An aspartate on an exposed helix lies near the centre of the site studied here, flanked by hydrophobic side chains and loops. The target is a DNA-packaging protein from Bacillota, possibly a single domain of it, and the binder is a nanobody of 117 residues. Every structure and binding outcome here comes from a predictive model, not from measurement.

Target: MALIDDVKLALRISHTAIDSDIQDVIDACLMDLKSSGIVIPDEKKEEYALVKQAVKTYCKANLGLENTESEKYQRSYDLLKQHMSLIAEFRGDSVV

Starting binder: QVQLAESGGGLVQPGGSLRLSCSASGGTSDILYMGWYRQAPGKQRELVASILMGRFRKTNYADSVKGRFTISRDNVEKRVYLEMNNLKPEDTAVYYCNAADRRDEYWGQGTQVTVSS

In silico complex, binder last:
């Protein structure tokens, strides 16, 4: 299942009218993770589940109407991102 | 059921300006996207401009209107505006407000914009 399909399921979106917009939000999330020093693992890896959770949470914060729920999702995303940065599989390996 | 109401169309000279407004009513708490399409006689309906209604602010514009038209939103009133500047005869069309929530798309009845000397 592609990331956009996971996001649409989580947000209960049942049409394709804004798929390109949703994909841009997904890409922004992935960019934010990468710019925060997180290396995106292969999607077959078990830790990729955290990437899926981060993307879904980011989209809930940013596609939905701005309210107290969107603020809670943004805080959850920020905490999840912090957690991911502490996991070895999400850190860039450096060869000394 | 979301209902869309357009206003602001009319007759204007080339180089003139118009501001279209669209308000959404009904079950509007789930609106994710609003925008404007237009259809000229004998042509297919085309996207003019659109905007995401959430925290991620993304706008889309047709190439033919970039730099001349600006879409904006009011999330409290569930309203979207299209500021149309430097209007040209080829902008003459019926302009339709469009919205999408999680399940469906919605369309207004349209407002006529005529650009003629």
């Amino acid at each position: 299942m592609a990331l956009i399909d996971d996001v649409k399921l989580a947000l209960r979106i049942s049409h394709t009218a804004i798929d390109s917009d949703i994909q841009d939000v997904i890409d922004a999330c992935l960019m934010d993770l990468k710019s925060s020093g997180i290396v995106i693992p292969d999607e077959k890896k078990e830790e990729y589940a955290l990437v899926k959770q981060a993307v879904k949470t980011y989209c809930k914060a940013n596609l939905g109407l701005e309210n107290t729920e969107s603020e809670k999702y943004q805080r959850s995303y920020d905490l999840l991102k912090q957690h991911m940065s502490l996991i070895a599989e999400f850190r860039g390996d450096s060869v000394v | 059921q979301v209902q869309l109401a357009e206003s602001g169309g009319g007759l204007v000279q080339p180089g003139g300006s118009l501001r279209l407004s669209c308000s959404a009513s009904g079950g509007t708490s789930d609106i994710l996207y609003m925008g404007w399409y237009r259809q000229a006689p004998g042509k297919q309906r085309e996207l003019v401009a659109s905007i995401l209604m959430g925290r991620f602010r993304k706008t889309n514009y047709a190439d033919s209107v970039k730099g001349r038209f600006t879409i904006s939103r009011d999330n409290v009133e569930k309203r979207v505006y299209l500021e149309m500047n430097n209007l040209k005869p080829e902008d003459t069309a019926v302009y339709y407000c469009n919205a999408a929530d999680r399940r469906d798309e919605y369309w207004g009845q349209g407002t006529q914009v005529t650009v003629s000397s």

Numbering is sequential along each chain, rather than by an antibody scheme. At the start, the binder's CDR1 rests on target Ile13 and Ile18, and CDR3 follows the target from Leu11 to Ala17. CDR2 reaches the central aspartate, Asp21, along with its helix and the target's stretch from Asn62 to Glu66.

## Round 1: Lys58→Gln + Asp101→Ser

In CDR2, Lys58 forms salt bridges with target Asp21 and Asp24. In CDR3, Asp101 hydrogen-bonds through its backbone to target His15. Under these substitutions, predicted affinity goes down, and the starting design stays.

The model cannot place this binder reliably. Losing a positive charge beside the aspartates could matter, but so could the change in CDR3.

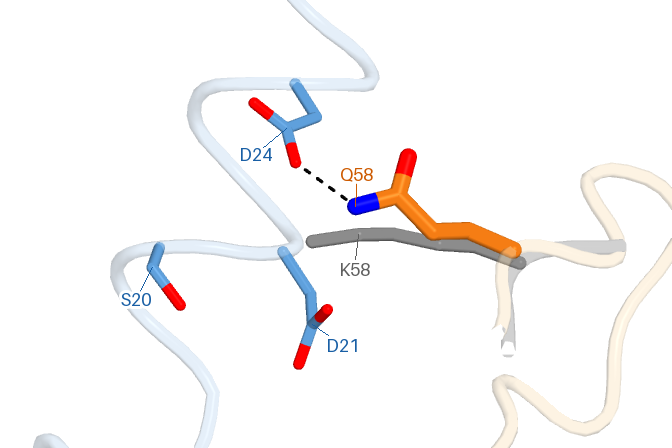
Lys58→Gln beside target Ser20, Asp21 and Asp24, with the old side chain gray, the new one orange and the target's residues blue. The close-ups each come from a single predicted structure, whose polar contacts are dashed; only those that persist from model to model count as bonds in the text.

## Round 2: Ser29→Phe

Here the substitution falls on Ser29 of CDR1, which only grazes target Leu65. Predicted binding is enhanced, and Phe29 is carried forward.

Phe29 has no lasting contact with the target, so the benefit may be indirect. Binder Asp30 replaces Lys78 against Leu65, and binder Arg55 gains a backbone hydrogen bond with target Gly64. Binder Leu52 leaves target Leu63, while binder Arg102 loses its bond to target Leu11 and nears target Arg12.

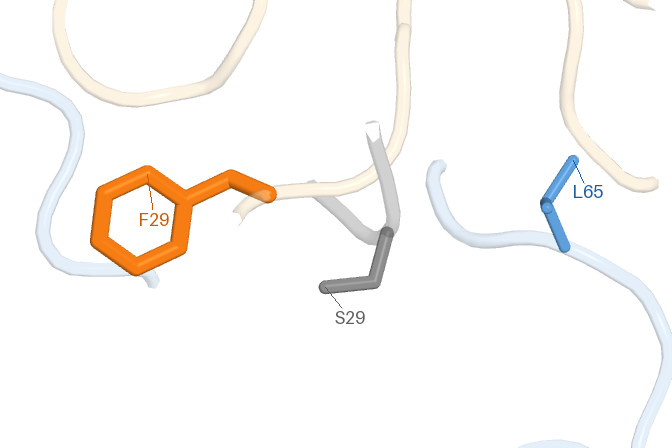
Ser29→Phe with target Leu65.

## Round 3: Arg102→Pro

Arg102 of CDR3 packs on target Arg12, a like charge, and Ile13, and pairs its backbone with Ser14. With proline there, the binder is predicted to rank alongside the best design so far, which stays.

Pro102 keeps the Ile13 and Ser14 contacts. The arginine's charge seems dispensable, or relief from repulsion may offset the lost packing on Arg12.

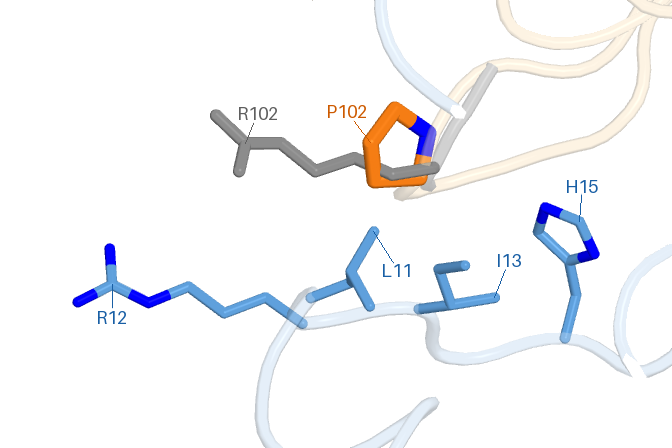
Arg102→Pro with target Leu11, Arg12, Ile13 and His15.

## Round 4: Tyr33→Ala + Arg55→His

Tyr33 of CDR1 packs on target Ile18 and Asp21. Arg55 of CDR2 lies against target Asn62 and Glu66 and hydrogen-bonds to the backbone of Asn62, Gly64 and Ser70. Given both substitutions, the binder is expected to bind no differently, and neither is kept.

Ala33 scarcely reaches Ile18, and His55 holds only Asn62. Neither original side chain appears essential, though opposing effects could cancel.

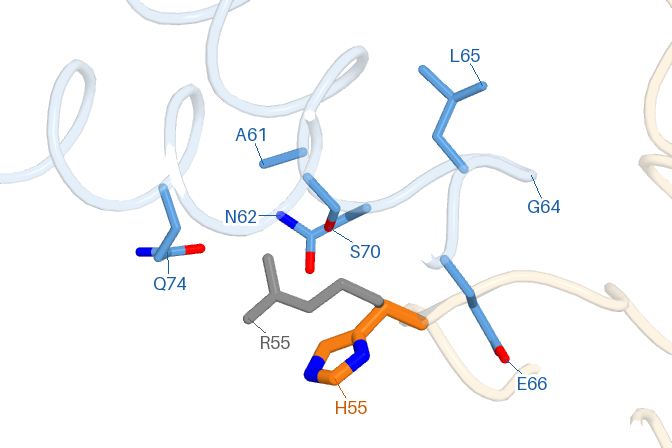
Arg55→His with target Asn62, Gly64, Glu66 and Ser70.

## Round 5: Arg102→Asn + Glu105→Asp

In CDR3, Arg102 contacts target Arg12, Ile13 and Ser14, while Glu105 packs on target Ala17. For this binder, the pair is predicted to hinder binding and is dropped.

Asn102 retains Ile13 and Ser14 and hydrogen-bonds to the Arg12 backbone, and Asp105 still meets Ala17. These contacts do not explain the decline.

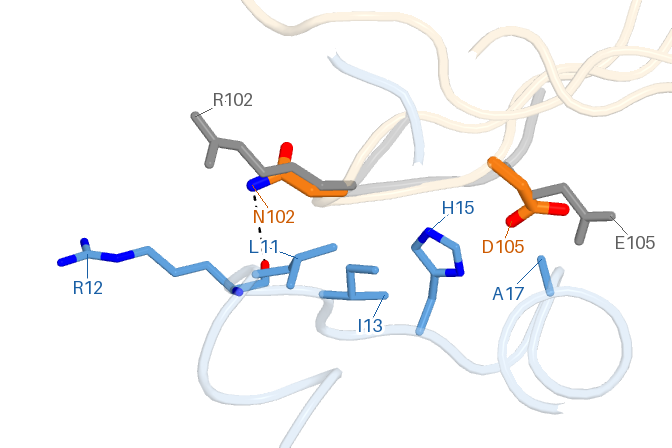
Arg102→Asn + Glu105→Asp with target Arg12, Ile13, His15 and Ala17.

## Round 6: Phe56→Tyr + Ala100→Asn

Phe56 of CDR2 packs on target Val25, Ala28 and Asn62, also pairing backbones with Asn62. Ala100 of CDR3 brushes target His15 and Ile18. Under these substitutions, computed affinity falls steeply, and both are discarded.

Tyr56 keeps the same partners, and Asn100 packs on His15. Each adds a polar group near hydrophobic surface, where shedding water may be costly, but their effects cannot be separated.

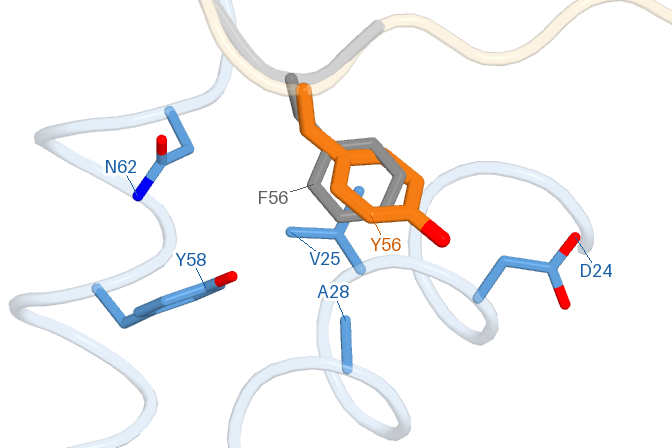
Phe56→Tyr with target Val25, Ala28, Tyr58 and Asn62.

## Round 7: Lys58→His

Here binder Lys58, the salt-bridge partner of target Asp21 and Asp24, becomes histidine. Modelled binding is essentially unaffected, and lysine stays.

His58 hydrogen-bonds to Asp24 and packs against it. A polar contact apparently suffices, so lost charge alone may not account for round 1.

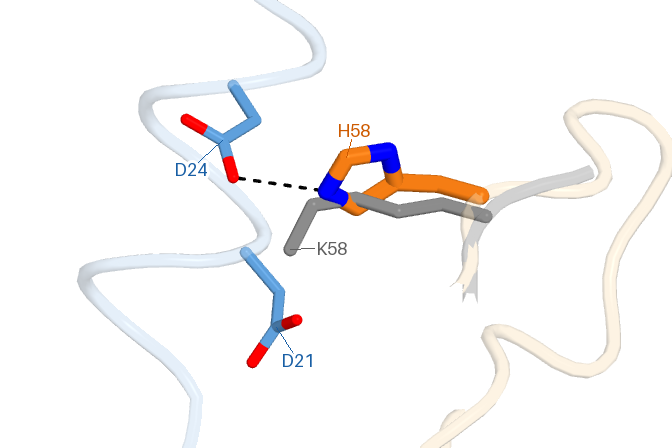
Lys58→His with target Asp21 and Asp24.

## Round 8: Asp101→Thr

Binder Asp101 meets target His15 through a backbone hydrogen bond. With threonine there, the binder is predicted to rank below the best design so far, so aspartate stays.

The bond survives, but binder Asp30 leaves target Leu65 and binder Arg55 loses target Gly64. Aspartate may help shape CDR3, which would also fit the result with serine in round 1.

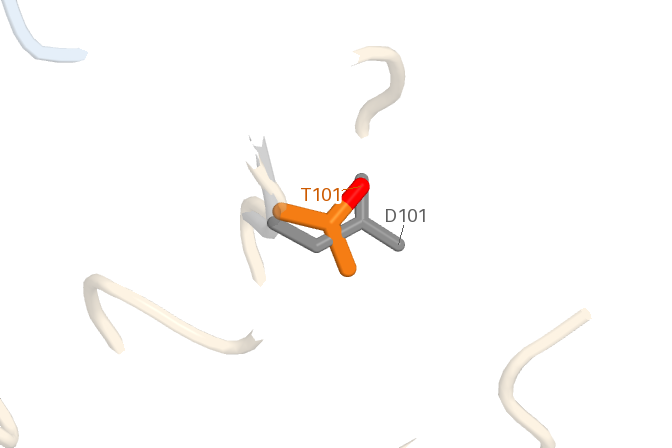
Asp101→Thr, with no target residue close enough to be drawn.

## Round 9: Arg103→Ser

Arg103 of CDR3 makes a backbone hydrogen bond to target Ser14. If the binder is given serine here, it is predicted to bind worse, and the substitution is dropped.

Ser103 only skims target Ser14 and His15, and the contacts of binder Asp30 and Arg55 lost in round 8 go again. The smaller residue may let the loop shift.

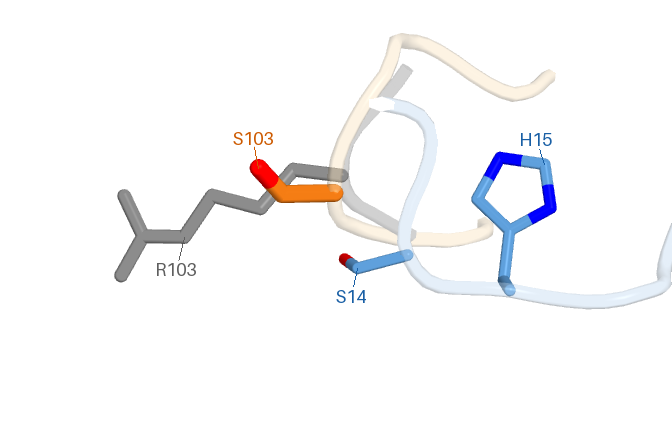
Arg103→Ser with target Ser14 and His15.

## Round 10: Leu32→Pro + Tyr33→Phe

In CDR1, Leu32 packs on target Ile13 and Ile18, and Tyr33 on Ile18 and Asp21. For this binder, the pair is predicted to hinder binding severely, and neither is kept.

Pro32 trades Ile13 for target Leu63 and Leu65, Phe33 loses Asp21, and binder Arg55 loses target Gly64 and Glu66. Since alanine at 33 was tolerated in round 4, distortion by proline is the likelier cause, though it is not tested alone.

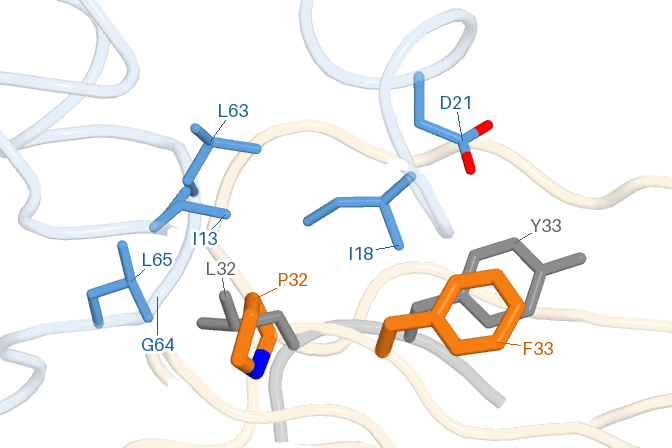
Leu32→Pro + Tyr33→Phe with target Ile13, Ile18, Asp21, Leu63 and Leu65.

## Round 11: Ala100→Val + Arg102→Pro

Binder Ala100 sits at the edge of target His15 and Ile18, while Arg102 contacts target Arg12, Ile13 and Ser14. Under these substitutions, predicted affinity goes up, and both are carried forward.

Val100 packs on target Ala17 and Ile18. Pro102 keeps Ile13 and Ser14 and adds a backbone hydrogen bond to His15, although binder Arg103 and Arg55 lose their bonds to Ser14 and Gly64. Proline alone was neutral, so the gain probably comes from valine's fuller hydrophobic packing, possibly in concert with proline.

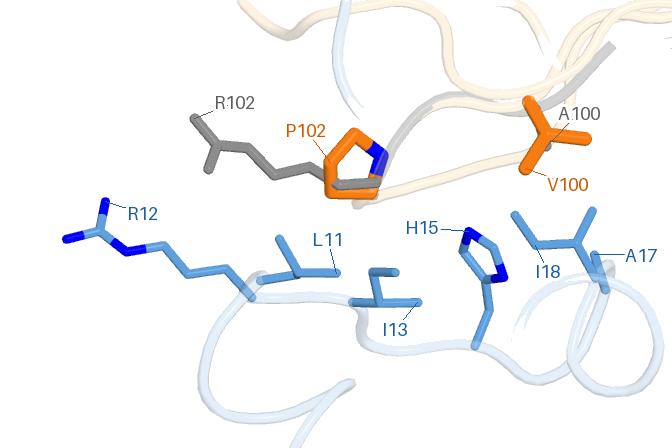
Ala100→Val + Arg102→Pro with target Arg12, Ile13, His15, Ala17 and Ile18.

## Round 12: Glu105→Phe

Here binder Glu105, which rests on target Ala17, becomes phenylalanine. Predicted binding is greatly diminished, so glutamate stays.

Phe105 finds no stable partner, and the binder's contacts around target Leu65 rearrange. The ring may fit poorly here. Aspartate was also part of a setback in round 5, so glutamate's length and polarity may both matter.

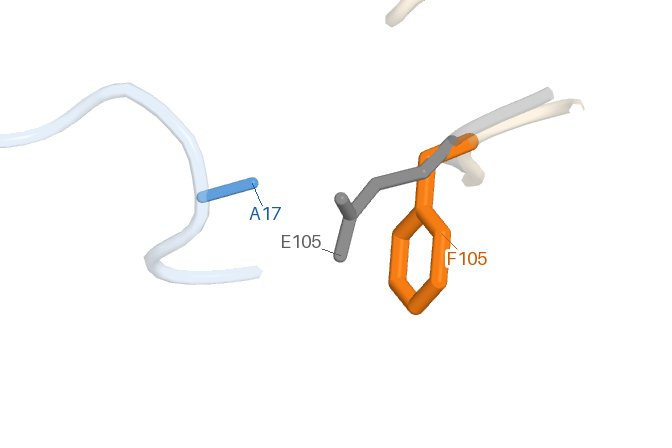
Glu105→Phe with target Ala17.

## Round 13: Leu52→Trp

Leu52 of CDR2 packs on target Asp21 and Leu63. With tryptophan there, the binder is predicted to rank far below the best design so far, and leucine stays.

Trp52 additionally reaches target Ile18, Ile22 and Val25. However, binder Leu32 loses Ile18, and binder Lys58 loses its Asp21 salt bridge and its packing on Asp24. The large ring seems to crowd out its neighbours.

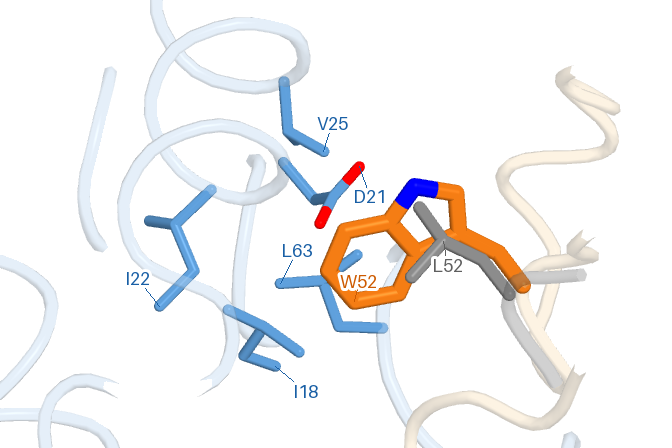
Leu52→Trp with target Ile18, Asp21, Ile22, Val25 and Leu63.

## Round 14: Asp104→Glu

Asp104 of CDR3 makes only slight contact with target His15. Given glutamate, the binder is expected to bind about as well, and aspartate stays.

Glu104 is just as marginal, as might be expected when a peripheral residue keeps its charge.

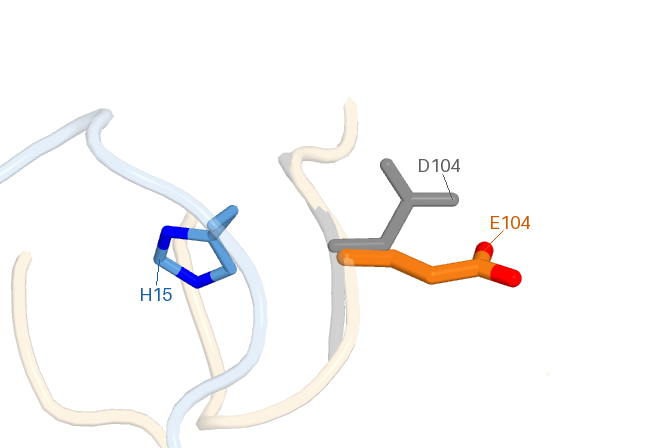
Asp104→Glu with target His15.

## Round 15: Tyr33→Arg

Binder Tyr33 lies against target Ile18 and Asp21. For this binder, arginine is predicted to help binding, and it is carried forward.

Arg33 still packs on Ile18 and forms a salt bridge with Asp21. Its long aliphatic stem and charged tip seem well matched to this mixed surface. Binder Arg57 also gains a salt bridge with target Glu66, while Asp30 leaves target Leu65 and Val100 leaves target Ala17.

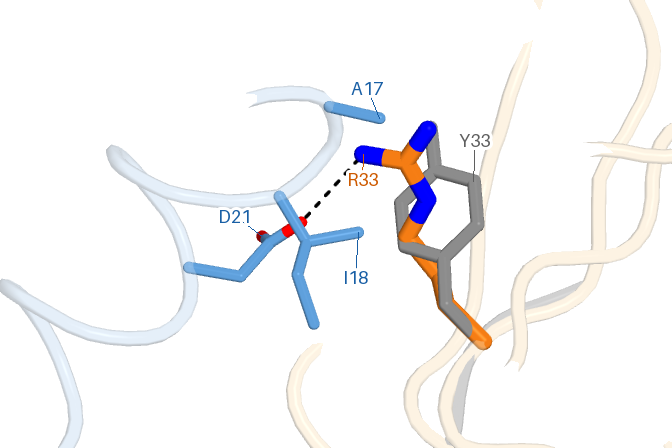
Tyr33→Arg with target Ala17, Ile18 and Asp21.

## Round 16: Leu52→Lys

Binder Leu52 sits against target Asp21 and Leu63. Under the substitution to lysine, computed affinity drops sharply, and leucine stays.

Lys52 hydrogen-bonds to the Asp21 backbone and forms a salt bridge with target Asp24, but gives up Leu63. Binder Asn60 loses its hydrogen bond to Asp21, and Phe56 no longer packs on target Asn62. The new charge pair apparently cannot make up for the disturbed packing.

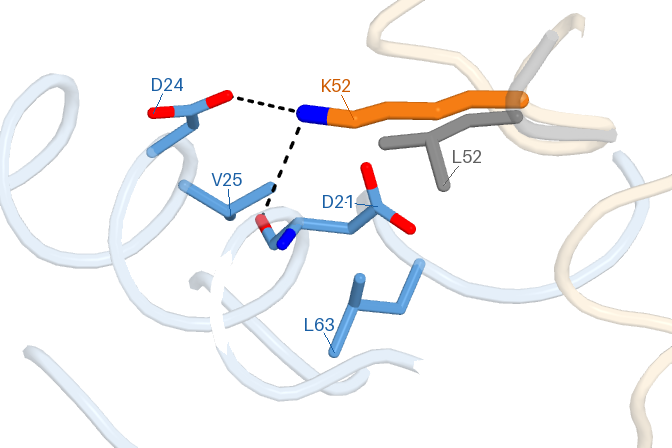
Leu52→Lys with target Asp21, Asp24, Val25 and Leu63.

## Round 17: Gly54→Trp

Here the substitution is at Gly54 of CDR2, which lightly touches the target from Asn62 to Leu65. Modelled binding is strongly diminished, so glycine stays.

Trp54 packs on target Ile18, Val25 and Leu63, but binder Leu52 loses Leu63, Arg55 loses target Gln74, and Arg57 loses its salt bridge with Glu66. The loop probably needs glycine's small size or backbone freedom.

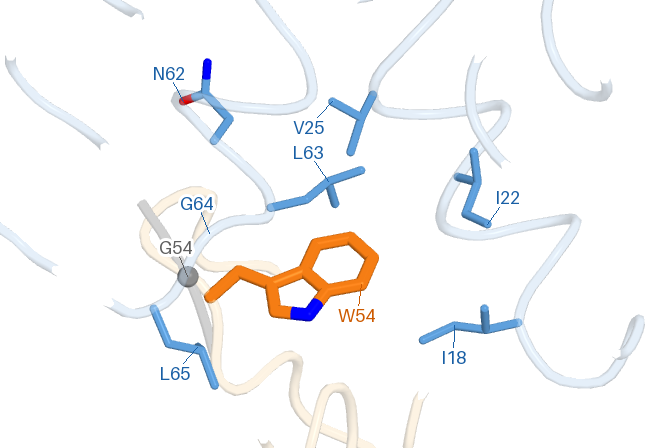
Gly54→Trp with target Ile18, Val25, Asn62, Leu63 and Leu65.

## Round 18: Leu52→Gln + Arg55→Lys

Binder Leu52 packs on target Asp21 and Leu63. Arg55 pairs backbones with target Asn62 and lies against Asn62, Glu66 and Gln74. With both replaced, the binder is predicted to rank far below the best design so far, and neither substitution is kept.

Gln52 hydrogen-bonds to Asp21 and Asp24 but abandons Leu63, while Lys55 hydrogen-bonds to Asn62 and Gln74. The backbone pairing of binder positions 55 and 56 with Asn62 disappears, as does the Asn60 bond to Asp21. Earlier rounds cast suspicion on losing leucine, though Lys55 may contribute.

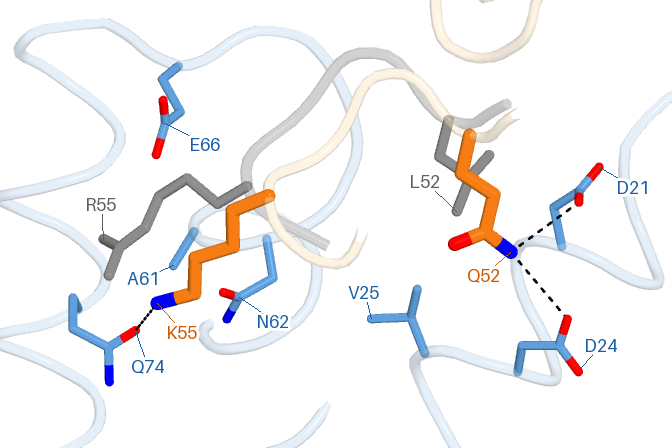
Leu52→Gln + Arg55→Lys with target Asp21, Asp24, Asn62, Glu66 and Gln74.

## The final design

The best design overall comes from round 15 and carries Ser29→Phe + Tyr33→Arg + Ala100→Val + Arg102→Pro. It is predicted to bind far better than the start, and its interface is modelled with confidence.

Final binder: QVQLAESGGGLVQPGGSLRLSCSASGGTFDILRMGWYRQAPGKQRELVASILMGRFRKTNYADSVKGRFTISRDNVEKRVYLEMNNLKPEDTAVYYCNAVDPRDEYWGQGTQVTVSS

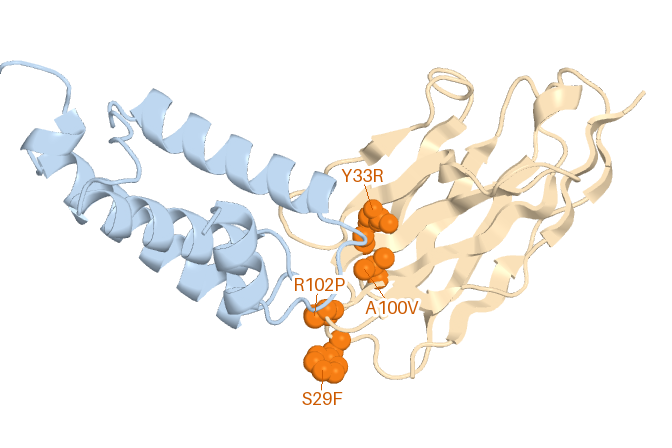
The whole final complex, with the target pale blue, the binder pale orange and the side chains that differ from the start as orange spheres.

## What this target wants

The predictions favor hydrophobic cover for target Ile13 and Ile18, supplied by binder Leu32, Val100 and Pro102. Target Asp21 is best met by Arg33, with Asn60 adding a hydrogen bond, and target Asp24 accepts lysine or histidine at binder position 58.

In CDR2, they favor a medium-sized hydrophobic Leu52 against target Leu63, glycine at 54, and Phe56 over target Val25 and Ala28. Binder positions 55 and 56 pair their backbones with target Asn62, and Arg57 meets target Glu66. In CDR3, backbone hydrogen bonds hold target Ser14 and His15, and Asp101, Arg103 and Glu105 are worth keeping. Phe29 in CDR1 appears to help indirectly.

The predictions disfavor tryptophan at binder positions 52 or 54, a charged or polar residue at 52, and phenylalanine at 105. Proline at 32, tyrosine at 56 and asparagine at 100 are suspect, though seen only in paired substitutions. On this target, new contacts tend to bring no predicted gain when they displace the neighbouring packing and backbone bonds of CDR2.